The target was a putative lipoprotein from an unclassified Methyloversatilis.

Target sequence: MKKLLCLLFSVLALAACSPMKPTPAGQWDYQVLETPEGDVTGTLTITGPNADPKSFSVLMKANGSELAMDRFTFDSETNKIDGEFIYSGMKVKVDAKQHESGDEITGAMWVSGLDFPFKATRKK

Starting antibody Fv, numbered sequentially along each chain: VH: EVQLVESGGGLVQPGRSLRLSCAASGFTSNKGMMNWVRQAPGKGLEWVSGIDYDGVTISYADSVQGRFTISRDNGKNSLYLQMNSLRAEDTALYFCAKFKKNLNNPKDKDVWGQGTMVTVSS VL: QSELTQPRSVSGSPGQSVTISCTGSSSNIGAHDNVHWYQQHPGKAPKLLISGVSNRESGVPDRFSGSKSGNTASLTISGLQAEDEADYYCQSFDEDLRVNVFGTGTDVTVL

In silico complex, binder last:
Amino acid sequence: MKKLLCLLFSVLALAACSPMKPTPAGQWDYQVLETPEGDVTGTLTITGPNADPKSFSVLMKANGSELAMDRFTFDSETNKIDGEFIYSGMKVKVDAKQHESGDEITGAMWVSGLDFPFKATRKK
Amino acid sequence: EVQLVESGGGLVQPGRSLRLSCAASGFTSNKGMMNWVRQAPGKGLEWVSGIDYDGVTISYADSVQGRFTISRDNGKNSLYLQMNSLRAEDTALYFCAKFKKNLNNPKDKDVWGQGTMVTVSS
Amino acid sequence: QSELTQPRSVSGSPGQSVTISCTGSSSNIGAHDNVHWYQQHPGKAPKLLISGVSNRESGVPDRFSGSKSGNTASLTISGLQAEDEADYYCQSFDEDLRVNVFGTGTDVTVL
């Protein structure tokens, strides 16, 4: 359920009375499909926005290990997500989109021009 | 398995537009990236554009950026290339292709169509 | 602007070996093993011969082999046969430009 946030009586407060749009912040279960090692599953902890309002911090967990993304951005107008991290010396790009519900992210992780489908579901 | 058949080529004048289609069979919406590759007469292969399974990632060669638009309709198992502001140097045989991705999966195959010819001439 | 450089042509007599080079950069050939070789006969679509630098595709004779060193990949045809007369292309992905790139192509002639 989206929450309506009305903060203050002012011109800026009237603009802030718009319904809050879901962001990627929160806890997620994710999977990456069809990798050379099969399907990979784990969790994401996304915090933010940072000082840049499009920027978020992401901690990925899988098999007892943790990895922070080097970059994660979310465009609230298009719902597009652009991320990047290094895994085993390989640059991984994340090209994804958050669904309008705010509860799903789908797209792909890209390694060396190869796309691996990526899905994340918000934890409850 | 997957078969790819291109169509929509023809003779057009410079500055005009043309739309290519590629029909896939044995292909589903969760298959990987689809590509257009062209070959001018007597010349080599040039990658033109690619689009991922869900349309989120799209890329173009510099030579066509801003003039060509790739799209896909997974409900029709089809890939498209809208070519605007055509030039003589766009004259080529245009292939639709799916490149092999998973080297450890023998069922993941490299697939090309037969090509459709585009001629841009006065 | 990215392309992979190949010799324009090579030739050999039946039974000889020929080697085709494919020179790129540290952002493509030098960056990873997403490097492929295609054979194309006149009027036909390209056929994948070698994937991932050195992996022969099903049905490809063992006289075809691939390797790479630094920014250069190589395709070797040992024991050249008449049916090997064709155009050959290397292909890779450029990490910086995020595009696929083909080589300039090599015309192999069997004398």

All structures and shifts in binding described here were predicted by computation, not observed in experiments.

The first design combined VH p.Met33Ser in CDR-H1 with VH p.Asp108Glu in CDR-H3, and it ranked better than the start. The methionine had rested against target Trp110, whereas the serine hydrogen-bonded to target Asp115. That aspartate also lost a like-charged neighbour, VH Asp52, and the VH Lys31 backbone gained a hydrogen bond to target Glu34. Neither residue at VH 108 made a lasting contact, so position 33 seemed the likelier contributor, but the changes were not separated. Both entered the template, the best design so far.

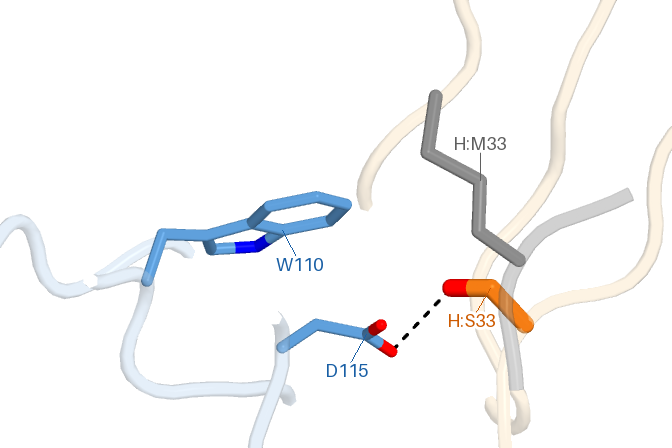
VH p.Met33Ser, with the old side chain in gray, the new one in orange, and target Trp110 and Asp115 in blue. The close-ups each come from a single predicted structure, whose polar contacts are dashed; the text goes by what most predictions agree on, which may be fewer bonds.

VH p.Asn30Arg, in CDR-H1, ranked far worse than the template. The asparagine had only grazed target Glu34, and the arginine, despite its complementary charge, found no stable partner. VH Asp54 gained a hydrogen bond to target Thr106, but the one from the VH Lys31 backbone to target Glu34 disappeared, suggesting a disturbed loop.

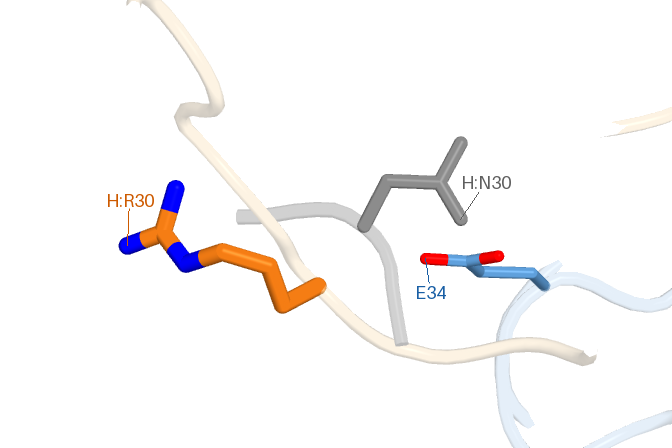
VH p.Asn30Arg, shown with target Glu34.

With VH p.Lys101Tyr in CDR-H3, the design ranked far worse. The lysine had formed a salt bridge with target Glu34, hydrogen-bonded to the backbone of target Asp115, and lain against target Leu114 and Phe116. The variant could not be placed reliably, so a poor fit of the bulky ring remained a conjecture.

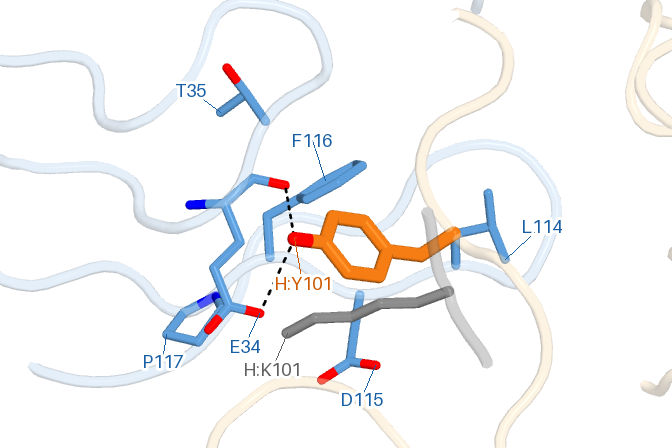
VH p.Lys101Tyr among target Glu34, Leu114, Asp115 and Phe116.

The CDR-H1 change VH p.Gly32Val ranked far worse. The glycine had sat at the fringe of target Glu34 and Asp115, and the valine made no persistent contact. VH Tyr53 gained contacts with target Gly107 and Pro117, but the VH Lys31 bond was lost, as was packing of VH Val56 on target Gly107 and VH Lys101 on target Leu114. A branched side chain probably did not suit the loop shape that glycine allowed.

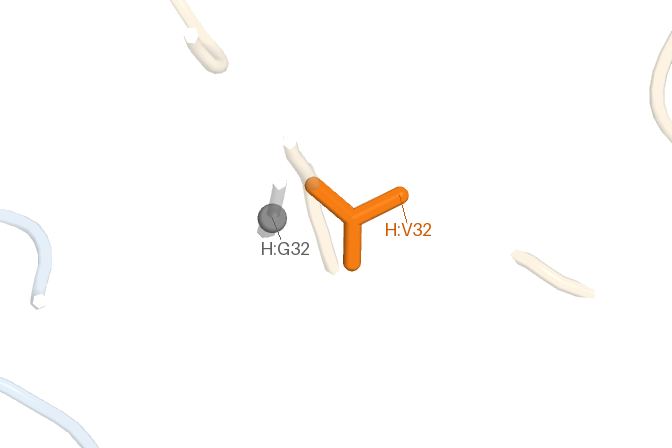
VH p.Gly32Val, with no target residue near enough to be drawn.

Next came VH p.Lys101Ala, which ranked far worse. Alanine only brushed target Leu114, Asp115 and Phe116, and its methyl group could supply neither the salt bridge nor the hydrogen bond to the target backbone. New contacts elsewhere, including VH Asn104 against target Pro36, apparently did not compensate.

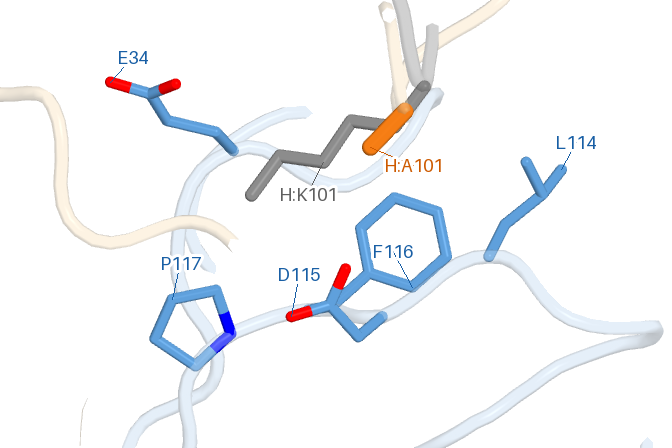
VH p.Lys101Ala beside target Glu34, Leu114, Asp115 and Phe116.

One residue along CDR-H3, VH p.Asn102His ranked better and was carried into the template. Histidine kept the asparagine's hydrogen bond to the backbone of target Glu34, while its packing moved from target Pro36 to Glu34 itself. The ring may have offered a broader surface with the same polar link, although VH Lys101 lost touch with target Leu114.

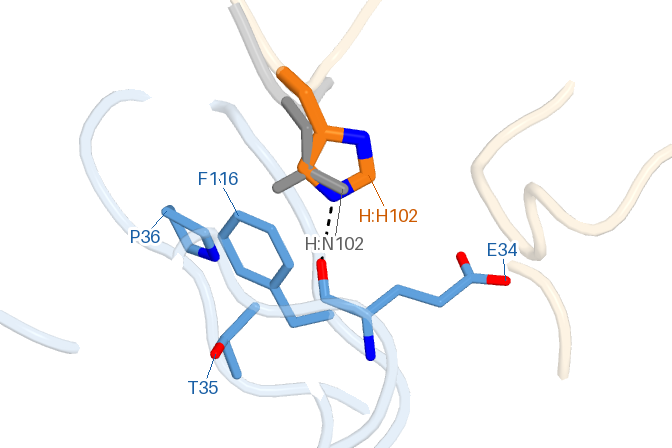
VH p.Asn102His with target Glu34, Thr35, Pro36 and Phe116.

In CDR-L3, VL p.Phe93Tyr ranked about level with the new template and was not kept. Both rings lay against target Gly113, and the tyrosine also reached target Ser112. Its hydroxyl gained no hydrogen bond to the target, which may be why it added little.

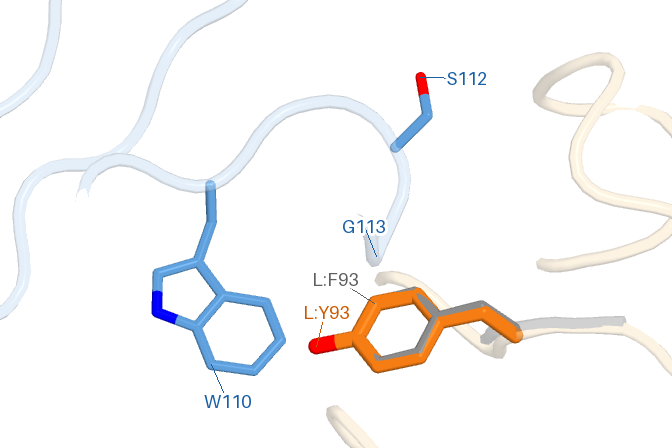
VL p.Phe93Tyr near target Trp110, Ser112 and Gly113.

The design carrying VH p.Ser29Asp in CDR-H1 ranked far worse. The serine had made only glancing contact with target Glu34, so a carboxylate there might have been repelled or might have upset the loop. With no dependable pose for the variant, neither idea could be checked.

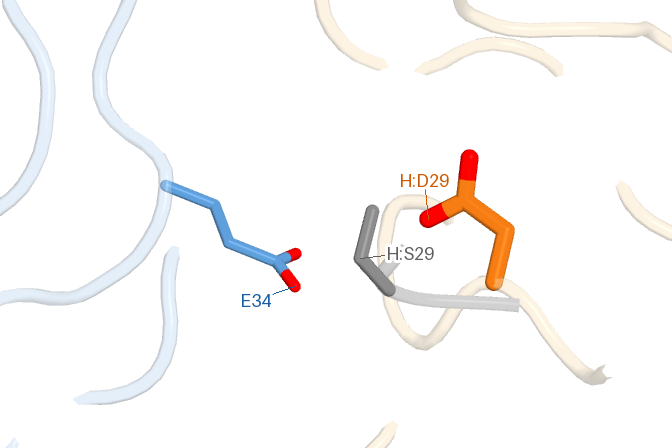
VH p.Ser29Asp, overlaid on the template's pose, with target Glu34.

VH p.Asp54Phe, in CDR-H2, ranked better and became part of the template. The aspartate had hardly engaged the target, whereas the phenylalanine settled against target Thr106, Gly107, Pro117 and Lys119. This patch plausibly suited an aromatic ring, since glycine leaves the backbone exposed, and proline and the lysine stem offer nonpolar surface. Elsewhere, VH His102 picked up target Pro36, and VH Lys101 stopped packing against target Glu34 while keeping the salt bridge.

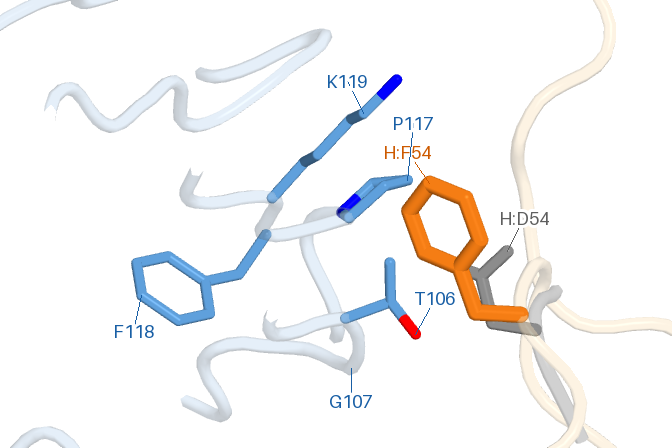
VH p.Asp54Phe with target Thr106, Gly107, Pro117, Phe118 and Lys119.

Pairing VH p.Ser33His with VL p.Arg98Met in CDR-L3 left the ranking about the same. The histidine still hydrogen-bonded to target Asp115, both new side chains met target Trp110, and the arginine's positive charge no longer sat near target Lys93. However, VH Asp52 again approached target Asp115, and the VH Lys31 bond was lost. Gains and losses may have cancelled, and neither change was retained.

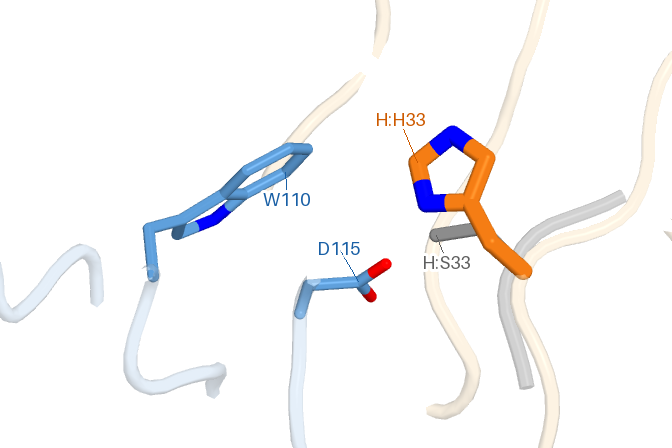
VH p.Ser33His beside target Trp110 and Asp115.

VH p.Ser33Asn together with VL p.Phe93Tyr also ranked on a par with the template, which stayed as it was. The asparagine touched target Asp115 without the serine's hydrogen bond, and the tyrosine again spanned target Ser112 and Gly113. Since the tyrosine alone had been neutral earlier, the serine's bond looked dispensable, though a new bond from the VH Asn30 backbone to target Glu34 could have masked a cost.

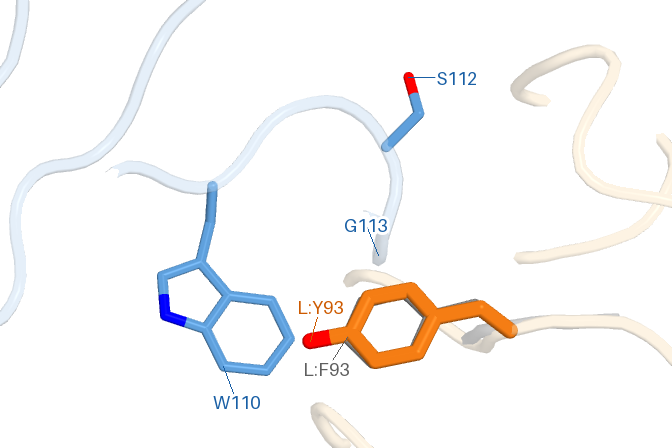
VL p.Phe93Tyr in the paired design, with target Trp110, Ser112 and Gly113.

In CDR-H2, VH p.Tyr53Ile ranked worse. Isoleucine leaned on target Pro117 as the tyrosine had, but VH Lys31 lost its bond to target Glu34 and VH His102 left target Pro36. The flat ring may have covered the proline better or helped position the neighbouring loops.

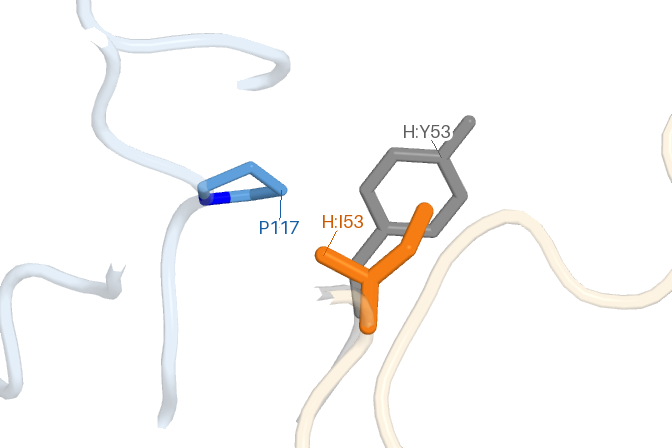
VH p.Tyr53Ile next to target Pro117.

The charge reversal VL p.Arg98Asp made no real difference to the ranking and was not adopted. It removed the like charge near target Lys93, and VL Glu95 gained a hydrogen bond to target Ser112, but the aspartate itself found no regular partner. The charge at this position seemed to matter little.

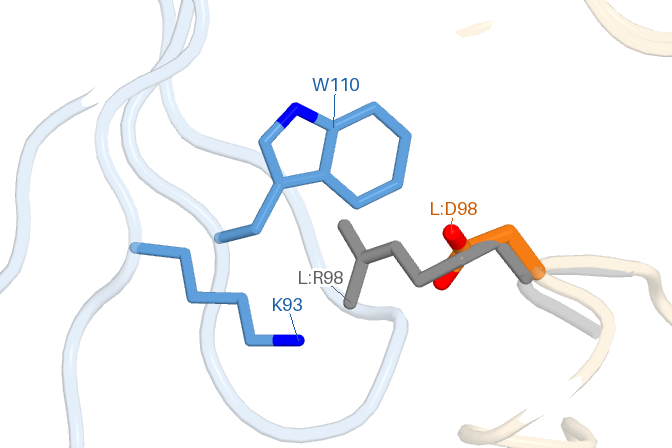
VL p.Arg98Asp with target Lys93 and Trp110.

VH p.Lys101Asn ranked about the same as the template, which kept its lysine. Asparagine gave up the salt bridge with target Glu34 and packed against target Leu114 instead of Phe116, yet it preserved the hydrogen bond to the backbone of target Asp115. Set beside the alanine result, this suggested that the hydrogen bond, with some packing, counted for more than the charge.

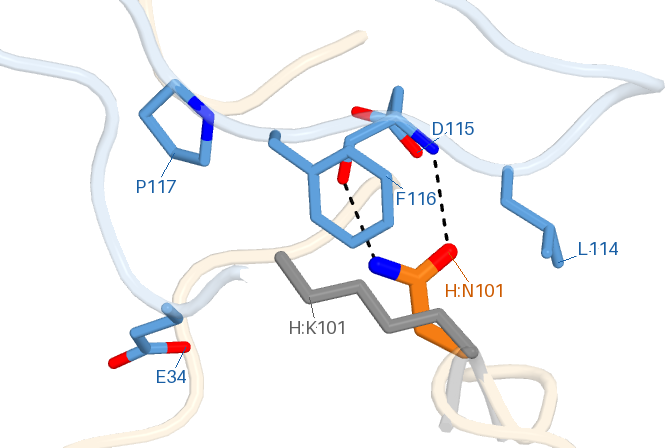
VH p.Lys101Asn among target Glu34, Leu114, Asp115 and Phe116.

With VH p.Ser33Ala, the ranking was essentially unchanged, and the template stood. The hydroxyl was gone, but alanine hydrogen-bonded to target Asp115 through its own backbone, while VH Lys101 gained packing on target Glu34 and Leu114. A polar side chain therefore appeared unnecessary here.

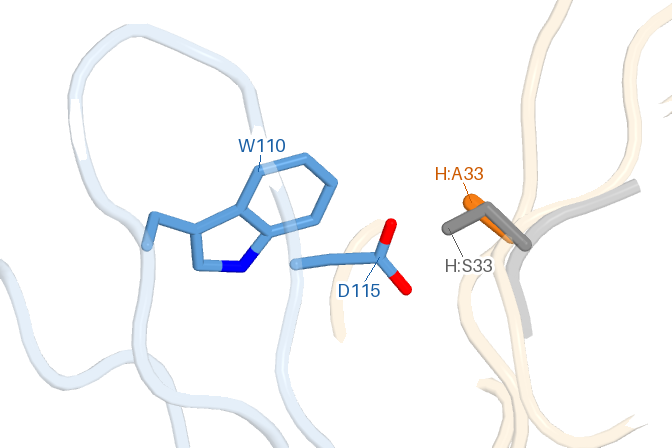
VH p.Ser33Ala beside target Trp110 and Asp115.

The best design overall carried VH p.Met33Ser, p.Asp54Phe, p.Asn102His and p.Asp108Glu, with VL unaltered. It ranked far better than the start, and its interface was predicted with confidence.

Final sequence: VH: EVQLVESGGGLVQPGRSLRLSCAASGFTSNKGSMNWVRQAPGKGLEWVSGIDYFGVTISYADSVQGRFTISRDNGKNSLYLQMNSLRAEDTALYFCAKFKKHLNNPKEKDVWGQGTMVTVSS VL: QSELTQPRSVSGSPGQSVTISCTGSSSNIGAHDNVHWYQQHPGKAPKLLISGVSNRESGVPDRFSGSKSGNTASLTISGLQAEDEADYYCQSFDEDLRVNVFGTGTDVTVL

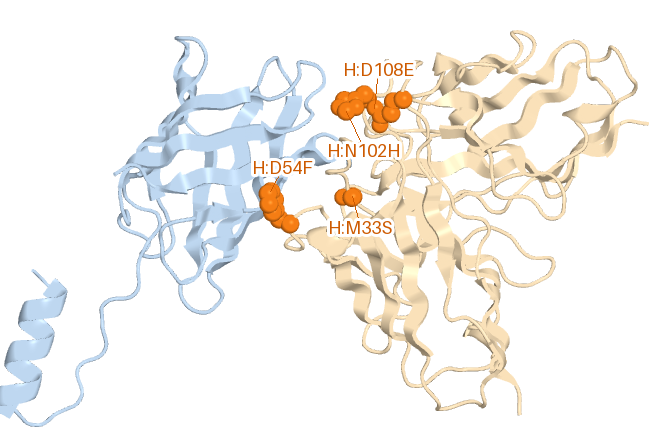
The final complex, with the target in pale blue, the binder in pale orange, and side chains that differ from the start as orange spheres.

Taken together, the predictions favored an interface carried mainly by VH. In CDR-H2 they preferred aromatic rings at VH 53 and 54, around target Pro117. In CDR-H3 they favored side chains that both packed and hydrogen-bonded to the target backbone: lysine or asparagine at VH 101 for target Asp115, and histidine at VH 102 for target Glu34. VH 33 accepted serine or alanine facing target Asp115, as well as histidine or asparagine in paired changes. VH Val56 and Thr57 met the target strands around Asp95 and Trp110, and VL His32 and Asn34 met target Ser112, but these were never varied. VL 93 and 98 tolerated the substitutions tried.

The changes to avoid, by the same predictions, were alanine or tyrosine at VH 101, isoleucine at VH 53, and aspartate, arginine and valine at VH 29, 30 and 32, respectively. Those CDR-H1 positions scarcely met the target, yet their original small residues were strongly preferred, perhaps because they kept the loop's backbone presented to target Glu34.